# Shaping a minibinder against a STAS domain

The surface this minibinder covers is mostly helical, with short loops along its edges and a mixture of oily and polar side chains. It belongs to the target, a STAS domain-containing protein from Chloroflexota. All structures and effects on binding here come from a prediction model, so they are presumably reasonable guesses, but none is measured.

Target sequence: MEIKVSTQNGRVPITILHVDGNLDSNTAVPFQKKAEELIKGGARYILIDLAHSSFVTSRGLGAIHQIFKELNAIHPDATLNEEDIRKGIFAGTYTSPYLKVANLSEESKLVFKTTGFDLYIESYDDTKEAIAAF

Starting binder, 70 residues: SDDEYFEVLQKKFVLKLFRSGGYDELLEILFEDDGDDEISEENLEEKYEKAIKNNPKIAKLYEEAIELLQ

Co-folded model of the target and the binder:
Amino acid sequence: MEIKVSTQNGRVPITILHVDGNLDSNTAVPFQKKAEELIKGGARYILIDLAHSSFVTSRGLGAIHQIFKELNAIHPDATLNEEDIRKGIFAGTYTSPYLKVANLSEESKLVFKTTGFDLYIESYDDTKEAIAAF
Amino acid sequence: SDDEYFEVLQKKFVLKLFRSGGYDELLEILFEDDGDDEISEENLEEKYEKAIKNNPKIAKLYEEAIELLQ
């Protein structure tokens, strides 16, 4: 598994993690650690590009959820505590401004929907749309 | 259809988990048994059934979601 990192400047500087292969027990921990290193180094807006990933596993979803939590914790502009975030997700008024995904397979889209990830992490059919949405 | 009913029920259930703070607990249960198998709609349904059967707090929230659809 290979993770390539690129940056794009939209309204904010976006760090793009290009996942080449599937996120499983062998790759999800290195993937999560890579994202944590980038955040420690200054990354604040992350796009996960899954164009070369055929499916998701439990470990992959767990890693994505932990990255969501870490970005919320690091942002100095975060005005909402965890309870307010949960209330916003419940009301349909909050999704992550810091973490988005792009290029989910059709099977992975279904998994995102069924697990509730689509309620708080926005997904896009291509990288350009995702970048523009930050 | 029955698929549309369960899709709406599932969404309401997950939303109640967010409201109550139980979503992280659900994820831990859903993901406890493996990390390497592809997740599909069919095996996710089985994981949800197991979580509801084995966790009274989650079961209560699921029943409440059912009541909202009544």
């Amino acid at each position: 598994m290979e993770i390539k990192v690129s940056t794009q400047n939209g309204r904010v500087p976006i760090t793009i993690l290009h996942v080449d292969g599937n996120l499983d027990s062998n790759t999800a921990v290195p993937f999560q650690k890579k994202a944590e290193e980038l955040i420690k180094g200054g990354a604040r807006y992350i796009l996960i590009d899954l164009a070369h990933s055929s499916f998701v596993t439990s470990r992959g979803l767990g890693a994505i959820h932990q990255i969501f939590k870490e970005l919320n914790a690091i942002h100095p502009d975060a005005t909402l505590n965890e309870e307010d975030i949960r209330k916003g997700i419940f009301a349909g008024t909050y999704t992550s401004p810091y973490l988005k995904v792009a290029n989910l397979s059709e099977e992975s889209k279904l998994v995102f929907k069924t697990t509730g990830f689509d309620l708080y992490i926005e997904s896009y059919d291509d990288t350009k749309e995702a970048i523009a949405a930050f | 259809s029955d698929d549309e009913y369960f899709e709406v029920l599932q969404k309401k259930f997950v939303l109640k988990l967010f409201r109550s703070g139980g979503y992280d607990e659900l994820l831990e249960i859903l993901f406890e048994d493996d990390g390497d198998d592809e997740i599909s709609e069919e095996n996710l349904e089985e994981k949800y059934e197991k979580a509801i059967k084995n966790n009274p707090k989650i079961a209560k929230l699921y029943e409440e979601a059912i009541e909202l659809l009544q």

Each variant is made from the best design so far, the incumbent, and compared with it. Mutations are always in the binder.

## The binder's helices

What does K47→E do, reversing a charge in helix 3 that has no lasting contact with the target?

Prediction: Computed binding goes down, and the starting design stays. The glutamate makes no lasting contact either, so the interface offers no explanation. Extra negative charge may be unwelcome in an already acidic binder.

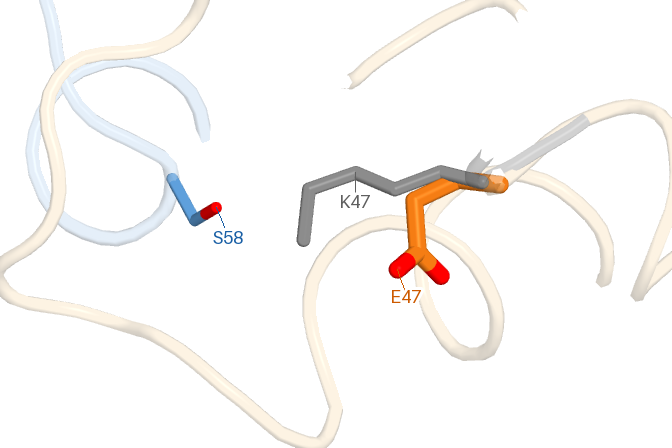
K47→E with target S58, showing the old side chain in gray, the new one in orange and the target in blue. Only one of the repeated predictions is pictured each time, with dashes for its possible hydrogen bonds; the discussion ignores those that don't recur across predictions.

What happens with L15→V and D24→L? In helix 1, L15 rests on target F90 and L119. In helix 2, the binder's D24 hydrogen-bonds to target H65 and forms a salt bridge with target K69.

Prediction: The predicted effect is strongly negative, and the pair is dropped. The model cannot place this variant reliably. Valine shortens a hydrophobic contact and leucine cannot replace the acid's polar bonds, so either could be responsible.

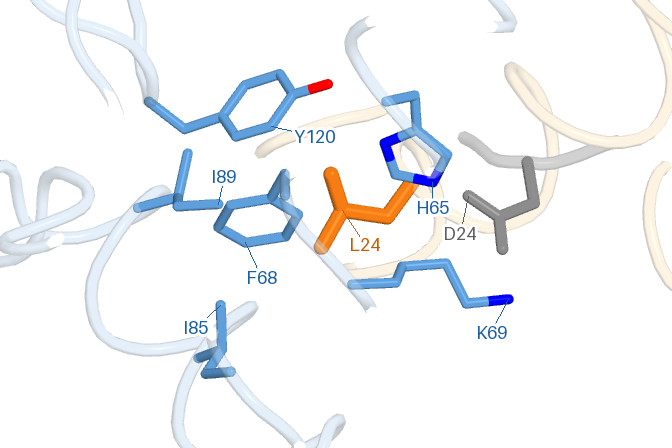
D24→L with target H65, K69 and their neighbors.

How does L30→N fare, at a helix 2 position with no persistent target contact?

Prediction: Computed binding falls sharply, so L30 stays. No trustworthy bound structure emerges. The leucine may support the binder's own fold, a job poorly suited to a polar residue that is a weak helix former.

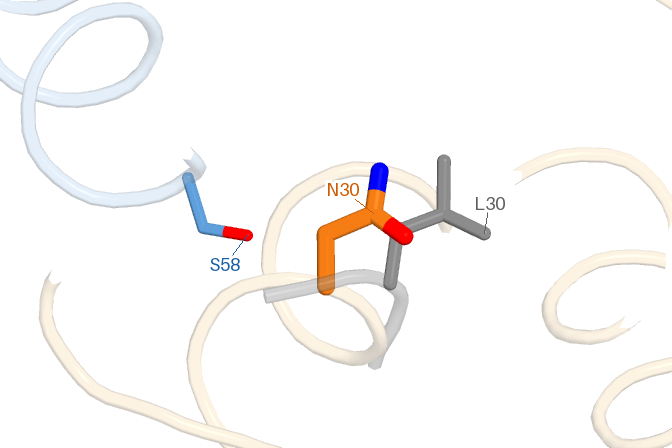
L30→N laid onto the earlier design's pose, with target S58.

## Helix 3 and the loop leading into it

What about E41→R with Y48→F, both in helix 3? E41 grazes target L110, and Y48 hydrogen-bonds to the backbone of target T114.

Prediction: Predicted binding is essentially unchanged, and the incumbent remains. R41 brushes target E107, while F48 lies against target T114. Elsewhere, binder D34 gains a salt bridge to target R59, and binder E7 stops packing against target K113. The tyrosine's hydroxyl seems dispensable, although these shifts could mask a cost.

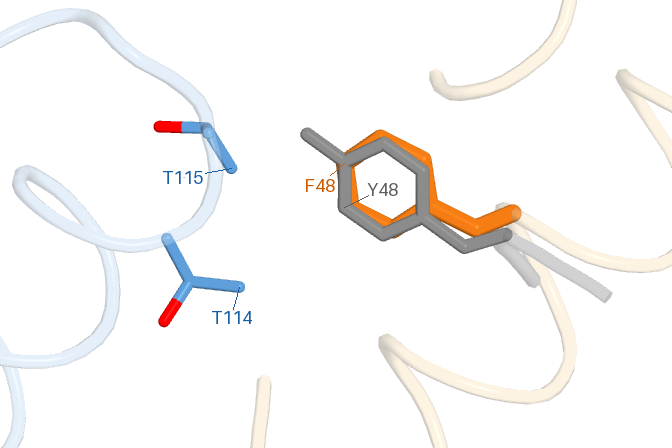
Y48→F with target T114 and T115.

And E38→R with Y48→A? Loop residue E38 leans on target F55, while Y48 supplies that hydrogen bond to target T114.

Prediction: The pair is predicted to impair binding severely and is discarded. The binder's position becomes uncertain. Since phenylalanine was tolerated at 48, losing the ring is a plausible cause, but the charge reversal at 38 may contribute.

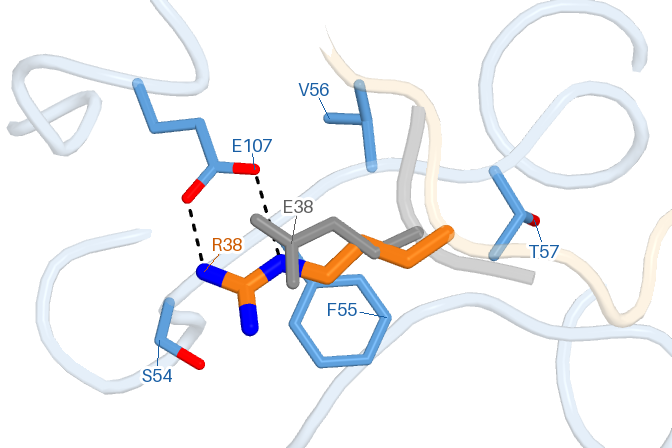
E38→R with target F55, E107 and nearby residues.

## Around target S58 and T115

What follows from V14→L and D36→G? V14, in helix 1, touches target L119. Loop residue D36 hydrogen-bonds to target S25 but sits near the target's own D24, another acid.

Prediction: Predicted binding is greatly improved, and this variant becomes the incumbent. L14 reaches target T115 and G116 as well as L119, while G36 only skims the surface. Binder Y23 gains contact with target G116 and binder D34 hydrogen-bonds to target S58, though binder F18 loses a backbone hydrogen bond to target R86. Fuller packing, relief of charge repulsion and a more pliable loop could all help; neither mutation is tested alone.

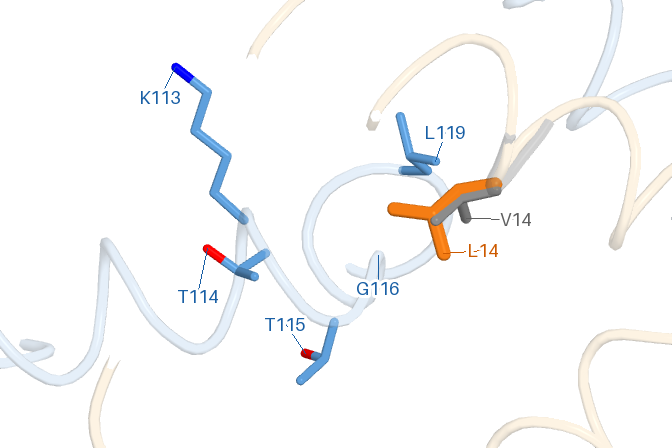
V14→L with target T115, G116, L119 and their neighbors.

What does F31→W do in helix 2, where the phenylalanine sits against target S58 and L61?

Prediction: Computed binding drops steeply, and F31 is retained. Tryptophan touches the same residues, but binder Y23 loses contact with target G116. The larger ring may fit poorly and shift the helix.

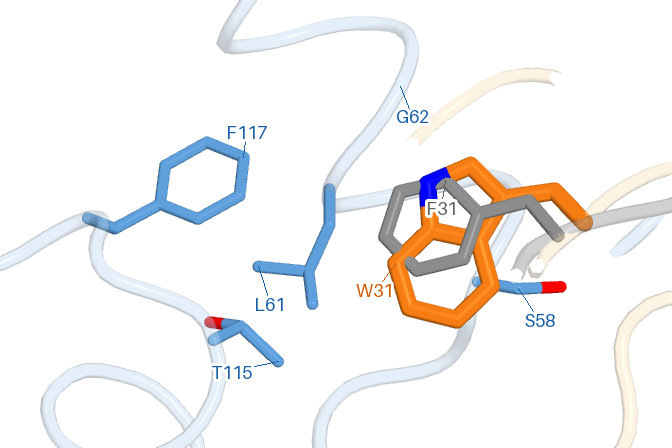
F31→W with target S58, L61 and surrounding residues.

How does I39→L fare? This loop residue pairs its backbone with that of target V56, and it nestles against target T57, S58 and V111.

Prediction: The predicted effect is positive, and L39 joins L14 and G36 in the incumbent. Leucine keeps those interactions and adds target L61. It has the same size as isoleucine but branches farther from the backbone, which probably suits this hydrophobic hollow better.

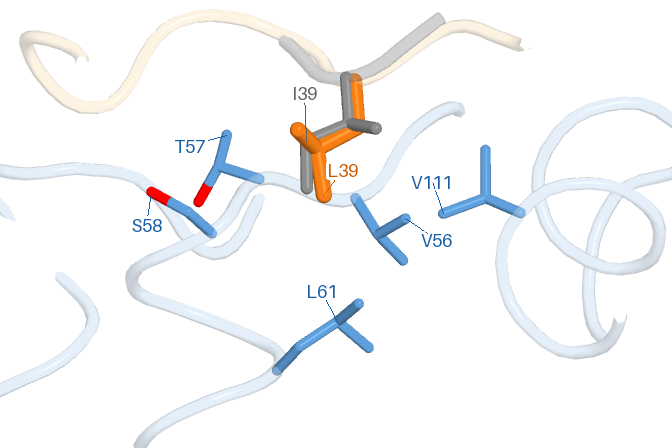
I39→L with target V56, T57, S58, L61 and V111.

What about S40→T with L44→V? Loop residue S40 lightly touches target E107 and V111, and L44, in helix 3, covers target V111, T114 and T115.

Prediction: Predicted binding is greatly reduced, so neither is kept. T40 only grazes target V111, V44 retains just target T114, and binder L39 loses target L61. Valine is probably too short, and threonine may disturb the entry into the helix.

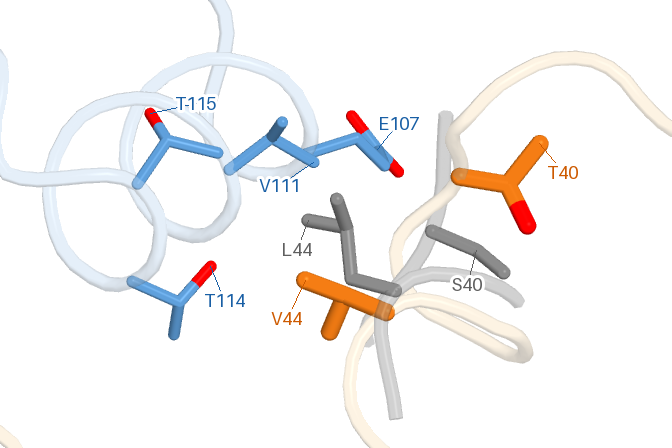
S40→T and L44→V with target E107, V111, T114 and T115.

What happens with R19→H and F31→M? In helix 1, R19 lies against target F90 and the similarly charged K87, while F31 meets target S58 and L61.

Prediction: The pair is predicted to impair binding and is set aside. H19 keeps only target F90, and M31 trades target L61 for R59. Binder L30 and L39 gain contacts with target S58 and V56, respectively, but binder L14 loses target L119 and Y23 loses target G116. Lost packing may outweigh any relief of repulsion, with the blame unresolved between the mutations.

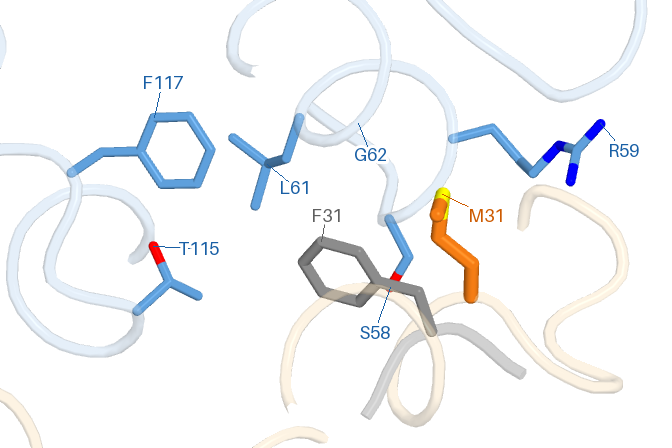
F31→M with target S58, R59, L61 and nearby residues.

## Helices 2 and 3 and their connecting loop

What does D24→E do to the binder acid that engages target H65 and K69?

Prediction: Predicted binding is about the same, and the incumbent keeps aspartate. Glutamate preserves the hydrogen bond and salt bridge and also lies against target K69, while binder Y23 loses contact with target H65. Either acid seems able to serve these partners.

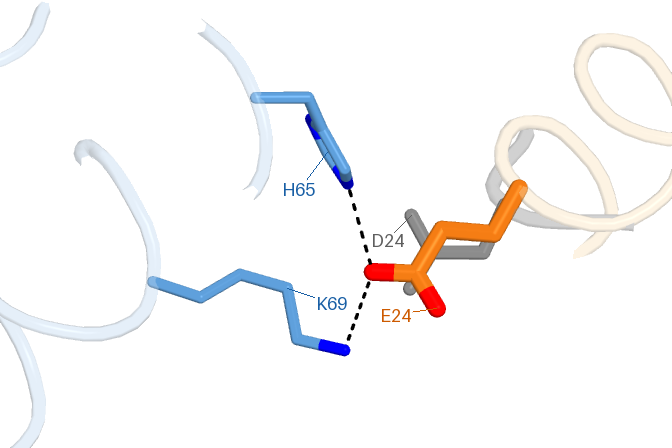
D24→E with target H65 and K69.

How does L44→V behave alone, replacing the leucine that spans target V111, T114 and T115?

Prediction: Computed binding goes down, and L44 stays. Valine reaches only target T115, although binder L39 gains side-chain contact with target V56. This supports the idea that position 44 needs leucine's reach. The larger loss in the earlier pair suggests that S40→T adds a cost there.

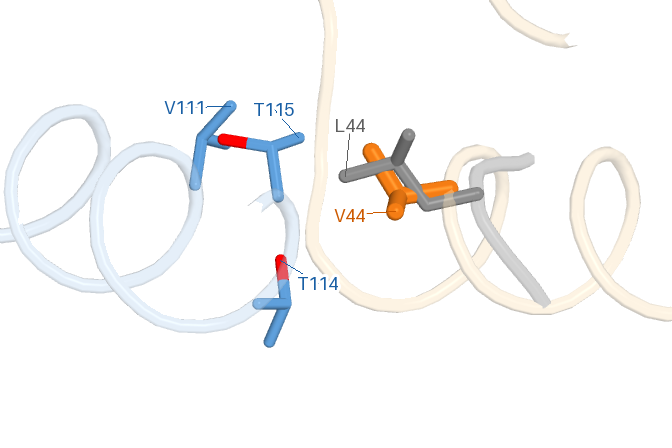
L44→V with target V111, T114 and T115.

What about E38→P, where the glutamate rests on target F55 near the acidic target E107?

Prediction: Computed binding holds roughly level, and the mutation is not adopted. Proline still meets target F55 and removes the like-charge pairing. Binder D34 settles against target S58, but binder L39 loses that residue and binder L14 loses target L119. Gains and losses may cancel, and an acid appears unnecessary here.

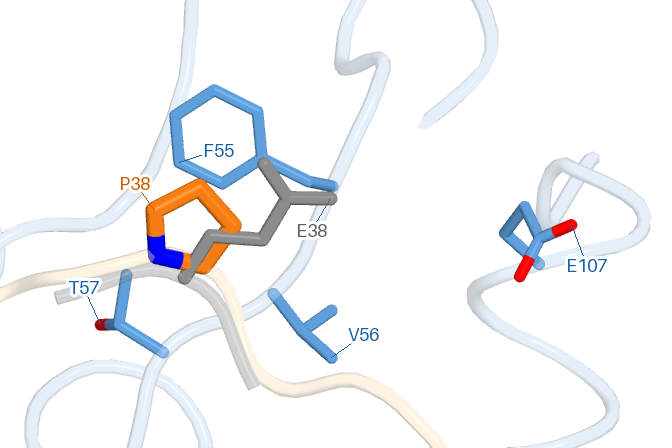
E38→P with target F55, V56, T57 and E107.

## The target's K113–L119 stretch and F90

What follows from E7→S and Y48→D? In helix 1, E7 forms a salt bridge with target K113, while Y48 lies against target T114 and bonds to its backbone.

Prediction: The predicted effect is heavily negative, and the incumbent stands. The model finds no dependable placement. As with the alanine variant, the ring at 48 is gone, but the loss of the glutamate could matter too.

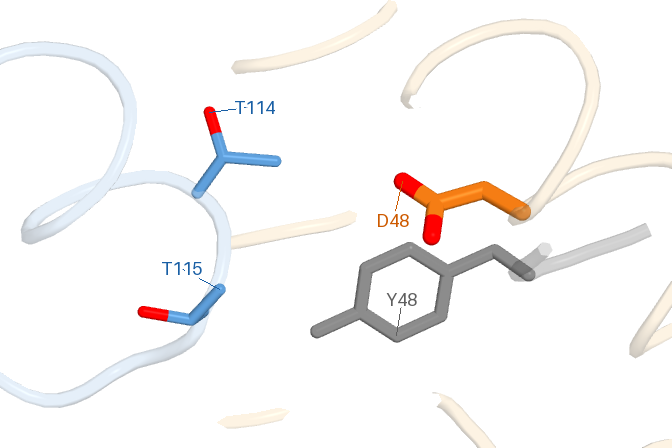
Y48→D laid onto the earlier design's pose, with target T114 and T115.

What does L14→F do, given that the leucine contacts target T115, G116 and L119?

Prediction: It is predicted to impair binding greatly, so L14 remains. The ring keeps those contacts and adds target T114, but binder Q10 loses its hydrogen bond to the T114 backbone. Phenylalanine probably crowds the site, so touching more of the target need not mean fitting it better.

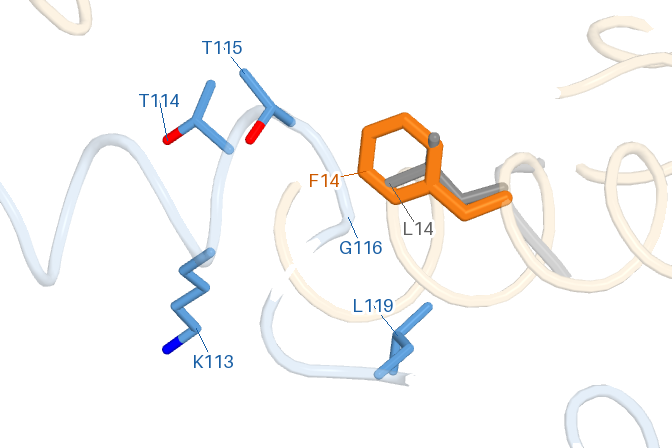
L14→F with target T114, T115, G116 and L119.

How do L15→I and G36→M fare? L15 sits against target I89, F90 and L119, while G36 skims target D24, S25 and T57 through R59.

Prediction: Computed binding falls a long way, and both are dropped. I15 keeps only target F90, and M36 finds no lasting partner. Binder F18 regains its bond to target R86, but binder L14 loses target L119 and binder R19 leaves target K87. Branching near the backbone may spoil packing at 15, as it may have with valine, or the loop may need glycine's flexibility.

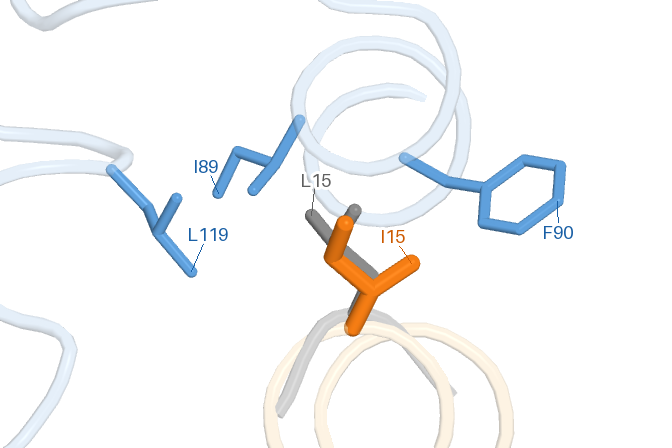
L15→I with target I89, F90 and L119.

## What this target wants

The best design overall carries V14→L, D36→G and I39→L. Its predicted binding is greatly improved over the start, and its interface is modelled with confidence.

Final sequence: SDDEYFEVLQKKFLLKLFRSGGYDELLEILFEDDGGDELSEENLEEKYEKAIKNNPKIAKLYEEAIELLQ

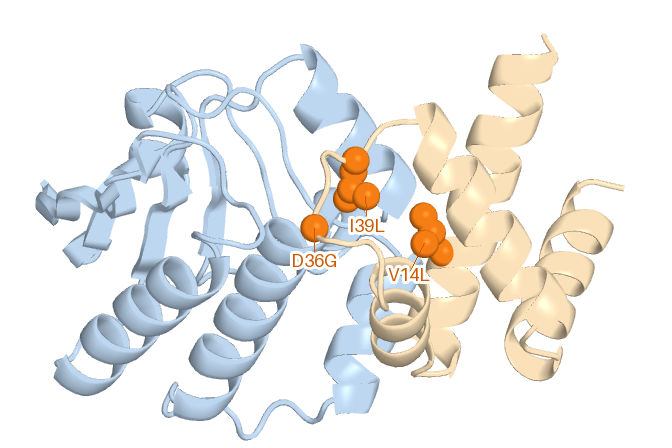
The whole final complex, with the target pale blue, the binder pale orange and side chains that differ from the start as orange spheres.

The predictions favor hydrophobic side chains of closely matched size and shape. Single mutations give the clearest evidence: leucine at binder position 14 by target T115, G116 and L119, phenylalanine at 31 by target S58 and L61, leucine at 39 by target L61 and V111, and leucine at 44 by target V111, T114 and T115. Paired mutations suggest, less firmly, leucine at 15, glycine at 36 and an aromatic ring at 48.

Among polar contacts, the modelled interface pairs binder E7 with target K113, an acid of either length at binder 24 with target H65 and K69, and the backbone of binder 39 with target V56. Binder F18, Y23 and L27 line the surface formed by target H65, I89, F117 and Y120, but are never varied.

The predictions argue against larger rings at binder positions 14 and 31, valine at 44 and, tentatively, removing the ring at 48. They also favor keeping binder L30 and K47, even though neither holds steadily to the target.